Side-chain swaps in a minibinder against spermine/spermidine acetyltransferase

The target, spermine/spermidine acetyltransferase: MTIELRDVTMENYFDVLNLDVKEYQKQFIATNAISLAEAYVYTKNGDFVAPLAVYDNDVIIGFVMIAYDKKIGISSGNYLLFRFMIDKNFQNQGYFKPIMDKVLDYVRTAPAGLSNKLWLSYEPENEQARFCYLSYGFKETGEISENEVVAIYDLTIEK

The starting binder, 76 residues long: QQAEETPESIAAAEEAREDLRGGAVEAVVDGYRLVQVYDPDDPDPNYINAIFYKRDEENDRWVFVGIYKFPAEDAQ

This is the structural model for those sequences.
């Protein structure tokens, strides 16, 4: 297993679009087509957004999208894990932690500036996501943002 | 984080655990709700993972209690 985060390119964007989650997950997860459209709009607006294809060696297995929130709020001046999906055919195969480790590695390179925290949110009904993020070490803040539970990972922790 | 419960709460949760062992994705017993989840990094068929909720009747909601892991089969 060798996990890499790669740019979305002319050569791989169709592969990104063909990634799919399980049927029950579609109520919680935007399609990659929508996510890439958002990345286009946000980037054109001058915001930092990094849509990244996830590979295990040369096999595409997922998609992540990381933002940097400059606005006033709970995520202000911090990285936001805006999208995270593993293709349905690769779920439950030990990919979650290795991918999250690479997301943290990426964020720690400070592509949009230094930050102490990585933020995310999920719908409370998305029990699978909640389990995965809390097990990884995210901590719920008790805050609700647009009907989603907010959780943080402290980037100053070296482990 | 695993929630700590009273013996009475544990007994009601045991019936819900038995429902999950029987193949249910979700079980509700006596104001307790368990929803089966999967550990994508430790796919051990000998265990079941669940999100554990308690009913808050006063506010008409399910309150998150914690993550709960238990054997897929009863001890014999």
């Amino acid at each position: 297993m060798t996990i890499e985060l790669r740019d979305v390119t002319m050569e791989n964007y169709f592969d990104v679009l063909n990634l799919d989650v399980k049927e029950y997950q579609k109520q919680f997860i935007a399609t990659n087509a929508i996510s890439l459209a958002e990345a286009y709009v946000y980037t054109k607006n001058g915001d930092f957004v990094a849509p990244l294809a996830v590979y295990d060696n040369d096999v595409i297995i997922g998609f992540v999208m990381i933002a940097y929130d400059k606005k006033i709020g709970i995520s202000s001046g911090n990285y936001l894990l805006f999208r995270f999906m593993i293709d349905k055919n690769f779920q439950n195969q030990g990919y979650f932690k290795p991918i999250m480790d690479k997301v943290l590695d990426y964020v720690r390179t400070a592509p949009a500036g230094l930050s102490n925290k990585l933020w995310l949110s999920y719908e409370p009904e998305n029990e699978q996501a909640r389990f995965c993020y809390l097990s990884y070490g995210f901590k719920e803040t008790g805050e609700i943002s647009e009907n989603e539970v907010v959780a943080i990972y402290d980037l100053t922790i070296e482990k | 984080q695993q929630a700590e419960e009273t013996p009475e709460s544990i007994a009601a949760a045991e019936e819900a655990r038995e429902d999950l062992r029987g193949g249910a994705v979700e079980a509700v017993v006596d104001g307790y709700r368990l929803v089966q989840v999967y550990d994508p990094d430790d796919p051990d068929p000998n265990y079941i993972n669940a999100i554990f909720y308690k009913r808050d009747e006063e506010n008409d909601r399910w309150v998150f209690v914690g993550i709960y892991k238990f054997p897929a089969e009863d001890a014999q």

The site includes the target's helical residues Glu127, Gln128, Arg130, Phe131, Cys132 and Leu134, plus the loop and helix from Asn92 to Lys97. The binder meets it with three strands and a loop. Nothing here has been made or tested; structures and outcomes alike are computed. Each step swaps binder residues and is compared with the working design, the best so far.

1. Q: Binder Asn49, on strand 3, rests against target Phe131. What does Asn49 to Thr do to binding? A: Predicted binding drops sharply. No reliable complex emerges, so the cause is unclear.

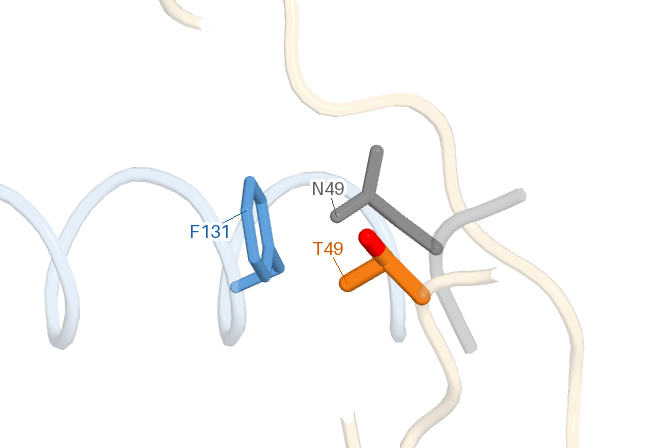
Asn49 to Thr beside target Phe131, with the old side chain gray, the new one orange and target residues blue. Dashes in these pictures mark polar contacts in a single prediction; only those that persist from model to model count as bonds in the text.

2. Q: Is Asn49 to Phe, beside the same target ring, worth making? A: Probably not; a large loss is predicted. The binder finds no dependable placement, although aromatic rings often pair well.

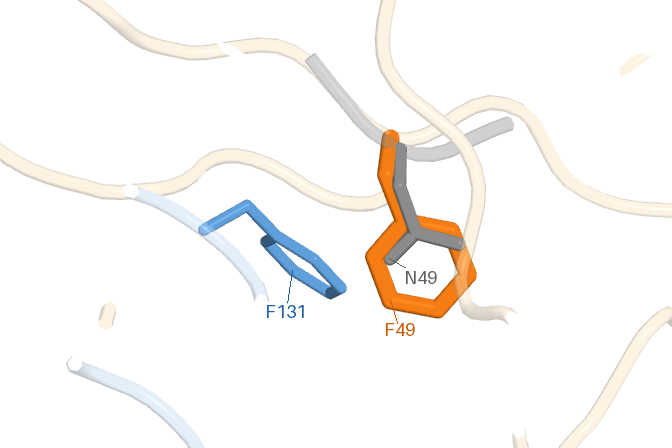
Asn49 to Phe beside target Phe131.

3. Q: Binder loop residue Val37 touches target Glu127, Gln128 and Phe131, and Asn49 also meets Phe131. True or false: Val37 to Ile with Asn49 to His weakens predicted binding. A: True, greatly. The pose becomes uncertain, and neither swap can be blamed alone.

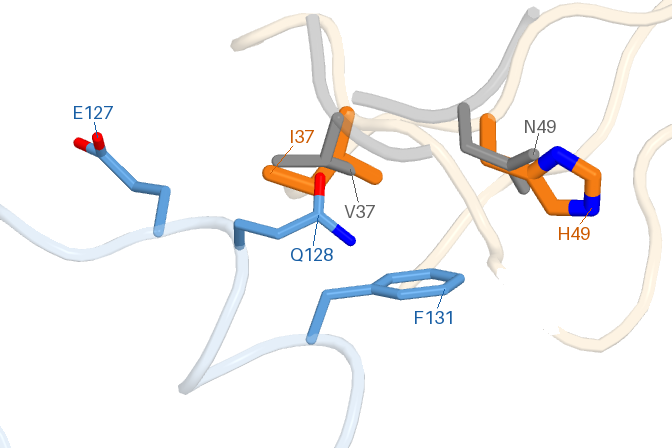
Val37 to Ile and Asn49 to His near target Glu127, Gln128 and Phe131.

4. Q: On binder strand 3, Ile51 touches target Glu127 and shares Phe131 with Asn49. What follows from Asn49 to Met with Ile51 to His? A: Much weaker predicted binding, without a trustworthy pose. Either swap might disturb the packing around that ring.

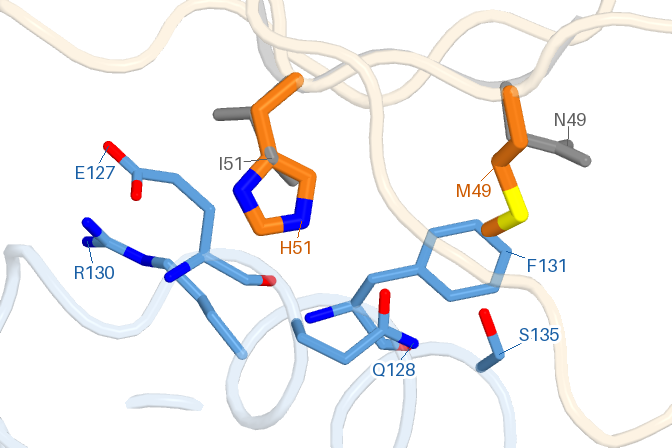
Asn49 to Met and Ile51 to His, overlaid on the earlier pose near target Glu127, Arg130 and Phe131.

5. Q: Is Val37 to Phe worthwhile, where the valine meets target Glu127, Gln128 and Phe131? A: Probably not; predicted binding falls steeply. The docking is uncertain, perhaps because a ring crowds this spot.

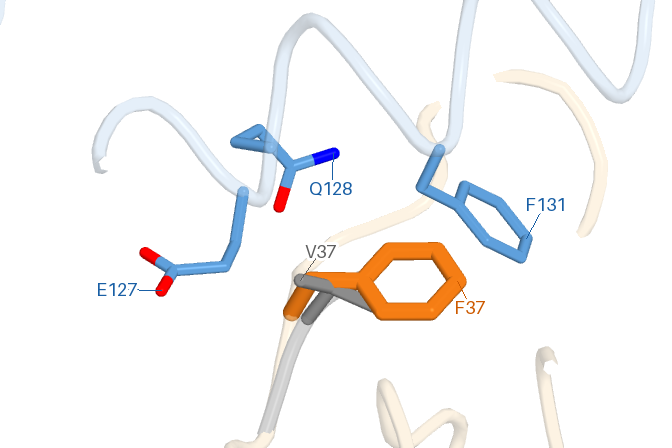
Val37 to Phe, overlaid on the earlier pose near target Glu127, Gln128 and Phe131.

6. Q: Binder Val35, on strand 2, lies against target Glu127. True or false: Val35 to Tyr lowers predicted binding. A: True. No firm pose results; tyrosine may be too bulky here.

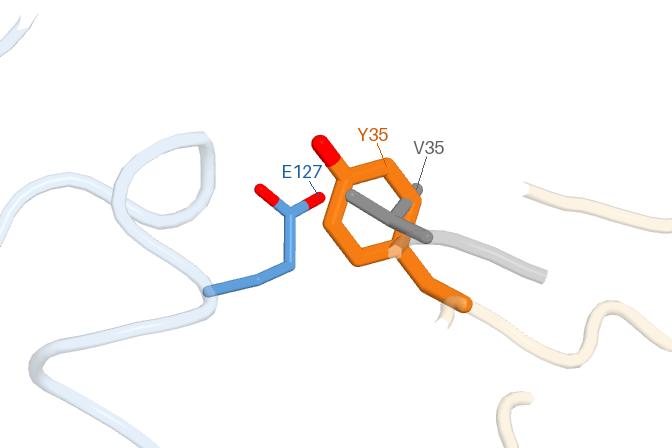
Val35 to Tyr beside target Glu127.

7. Q: Binder Ile67, on strand 4, contacts target Phe131 and Leu134. How does Ile67 to Met affect binding? A: Predicted binding improves, and the swap joins the working design. Methionine keeps both partners, while binder Tyr38 loses touch with target Asn92. A flexible, unbranched chain may fit this hydrophobic patch better.

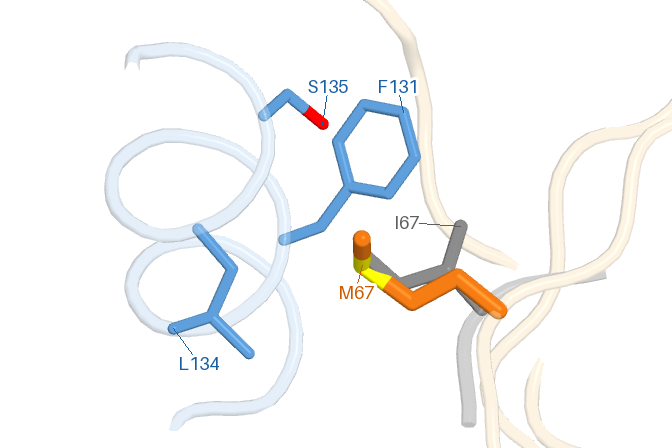
Ile67 to Met near target Phe131, Leu134 and Ser135.

8. Q: Binder loop residue Pro43 only grazes target Asn92. Is Pro43 to Asp worth it? A: Probably not; binding is predicted to fall. Aspartate grazes Asn92 too, so contacts offer no explanation. Proline may help stiffen the loop.

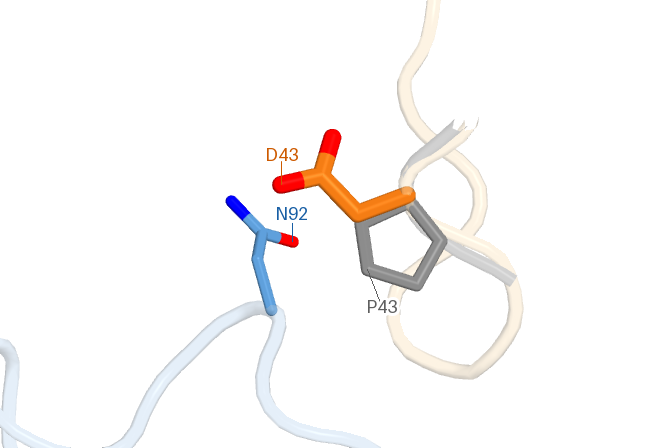
Pro43 to Asp beside target Asn92.

9. Q: Binder Met67 touches target Phe131 and Leu134, while loop residue Ala72 has no lasting target contact. True or false: Met67 to Ile with Ala72 to Arg weakens predicted binding. A: True. Isoleucine retains only Phe131, and arginine gains no steady partner. This agrees with step 7, though arginine may contribute.

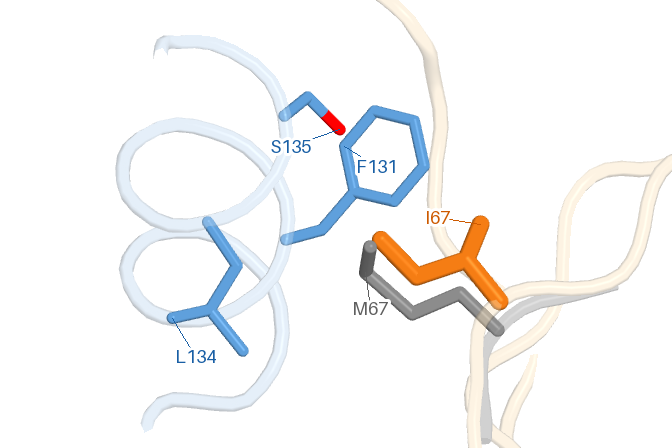
Met67 to Ile near target Phe131, Leu134 and Ser135.

10. Q: Binder loop residue Tyr38 makes a backbone hydrogen bond to target Gln128. What is the effect of Tyr38 to Ile? A: Stronger predicted binding, so the swap is kept. The bond survives, and binder Pro43 settles against target Asn92. The smaller, branched side chain may help seat the loop.

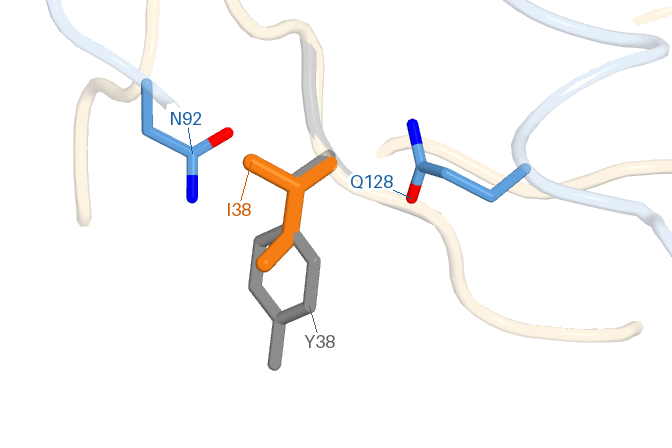
Tyr38 to Ile near target Asn92 and Gln128.

11. Q: Binder loop residue Asp41 touches target Gly94 and Phe96 and hydrogen-bonds to the backbone of Tyr95, Phe96 and Lys97. Binder Tyr53, on strand 3, hydrogen-bonds to target Glu127 and Arg130. Is Asp41 to Glu with Tyr53 to Phe worthwhile? A: Probably not; a large loss is predicted, with no reliable pose. Glutamate may overshoot the backbone groups at the helix's start, and phenylalanine lacks the hydroxyl, but their effects are not separated.

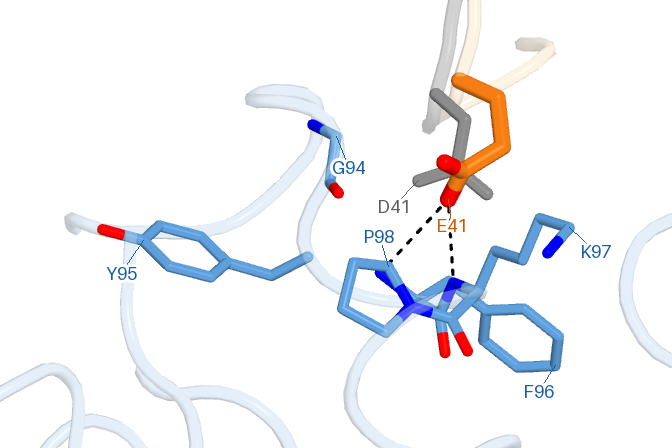
Asp41 to Glu near target Gly94, Tyr95, Phe96 and Lys97.

12. Q: Binder Asn49 still rests on target Phe131. True or false: Asn49 to Leu reduces predicted binding. A: True, by a wide margin. Leucine keeps that contact, but binder Tyr53 loses its bond to target Glu127. Every replacement tried at 49 fares badly, suggesting that asparagine's particular shape and polarity matter.

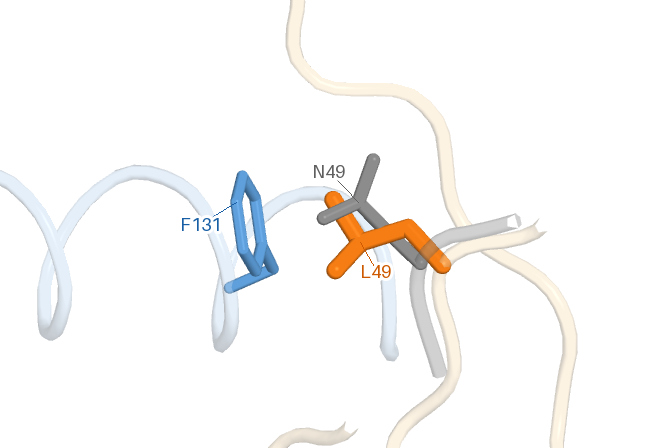
Asn49 to Leu beside target Phe131.

13. Q: Binder loop residue Pro40 nestles against target Phe96 and Cys132, with backbone-to-backbone hydrogen bonds to Gln93 and Gly94. What does Pro40 to Lys do? A: It greatly weakens predicted binding and leaves the pose unsettled. Losing the rigid ring probably costs both loop shape and fit.

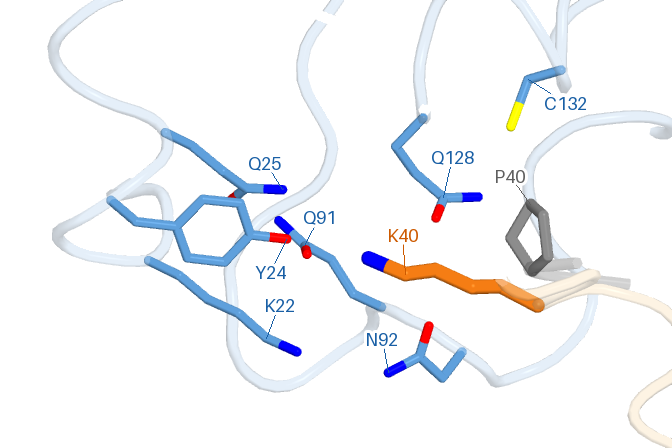
Pro40 to Lys near target Asn92, Gln128 and Cys132.

14. Q: Binder loop residue Asn46 has no steady partner on the target. Is Asn46 to Asp worth making? A: Not for binding; little change is expected. Aspartate also stays clear of the target, and the working design keeps asparagine.

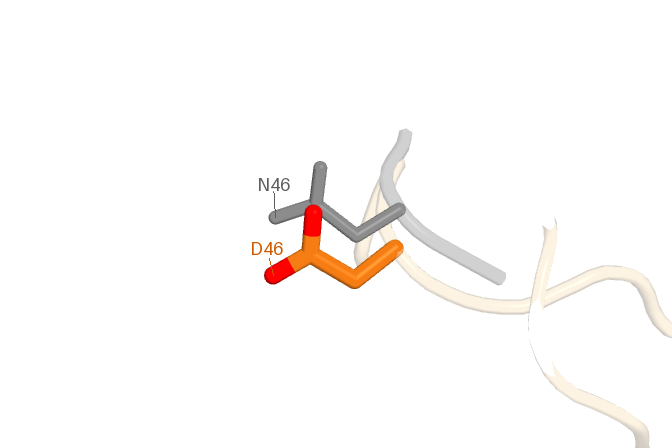
Asn46 to Asp, with no target residue close enough to draw.

15. Q: Binder Ala16, in helix 1, makes no steady target contact, while Ile51 touches target Glu127 and Phe131. True or false: Ala16 to Leu with Ile51 to Leu weakens predicted binding. A: False; it strengthens, and both swaps are kept. Leu51 adds target Arg130, Leu16 stays off the interface, and binder Tyr53 loses its bond to Glu127. Broader packing may help, but neither swap earns the credit alone.

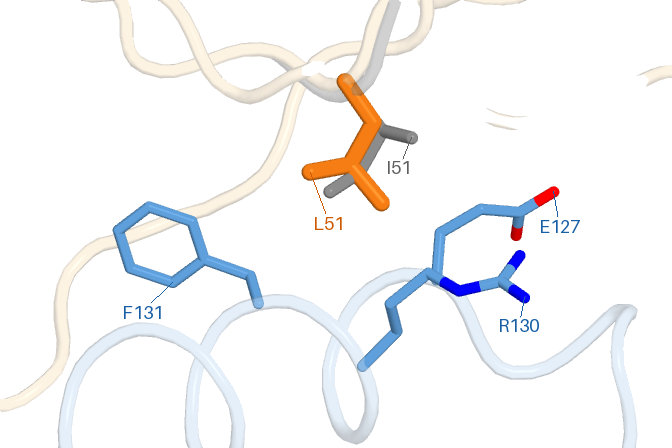
Ile51 to Leu near target Glu127, Arg130 and Phe131.

16. Q: Binder Tyr53 now leans on target Glu127 and hydrogen-bonds to Arg130. What comes of Tyr53 to Leu? A: Enhanced predicted binding, and the swap is kept. Leucine only brushes Arg130; binder Leu51 loses target Phe131, and binder Phe64 loses Arg130. However, binder Gln1 gains a backbone bond with target Glu140 and touches Gly142, whose backbone now bonds to binder Arg61. Removing the ring may let the binder shift toward that loop.

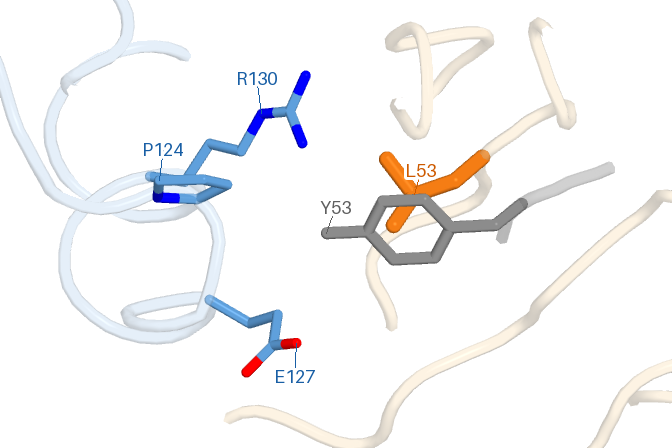
Tyr53 to Leu near target Pro124, Glu127 and Arg130.

17. Q: Binder Leu53 skims target Arg130, and Lys69, on strand 4, has no steady target contact. Is Leu53 to Tyr with Lys69 to Arg worthwhile? A: Probably not; predicted binding falls. Tyr53, Leu51 and Phe64 regain their former partners, the new links from Gln1 and Arg61 vanish, and Arg69 makes no lasting contact. This mirrors step 16, pointing to tyrosine without excluding arginine.

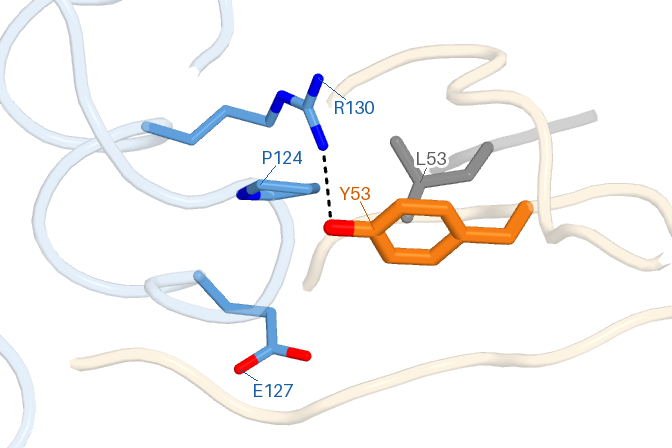
Leu53 to Tyr near target Pro124, Glu127 and Arg130.

18. Q: Binder Pro40 still meets target Gln93, Gly94, Phe96 and Cys132. True or false: Pro40 to Thr weakens predicted binding. A: True, severely. Threonine keeps the Gly94 bond and touches Asn92 but loses the other partners. Binder Pro43 leaves target Asn92, and binder Trp62 loses its backbone bond to target Arg130. As with lysine, the loop seems to need proline's shape.

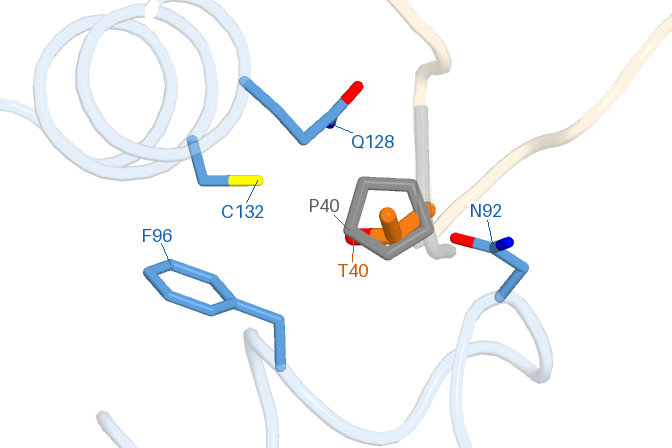
Pro40 to Thr near target Asn92, Phe96, Gln128 and Cys132.

The best design comes from step 16 and carries Ala16 to Leu, Tyr38 to Ile, Ile51 to Leu, Tyr53 to Leu and Ile67 to Met. It is predicted to bind far better than the start, with a confidently modelled interface.

Its sequence: QQAEETPESIAAAEELREDLRGGAVEAVVDGYRLVQVIDPDDPDPNYINALFLKRDEENDRWVFVGMYKFPAEDAQ

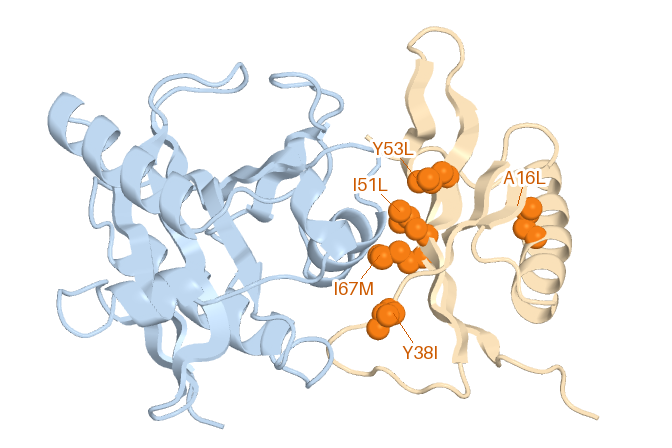
The final complex, with the target pale blue, the binder pale orange and side chains changed from the start as orange spheres.

What does this target want? The predictions favor a binder loop with rigid Pro40 against target Phe96 and Cys132, short, acidic Asp41 at the target backbone from Tyr95 to Lys97, and Ile38 and Pro43 alongside. Around target Glu127 and Phe131, they favor compact Val35 and Val37 and polar Asn49; binder Arg33 retains its salt bridge to Glu127, though it is never varied.

They also favor flexible, hydrophobic Met67 over target Phe131, Leu134 and Ser135, and leucine at binder position 53, which accompanies new contacts with the target's Glu140 to Ile144 loop. Support for Leu51 is shared with Leu16, and the case for Asp41 rests on a paired swap. The predictions argue against aromatic rings at binder positions 35 and 37, returning to tyrosine at 38 or 53, and replacing Pro40, Pro43 or Asn49.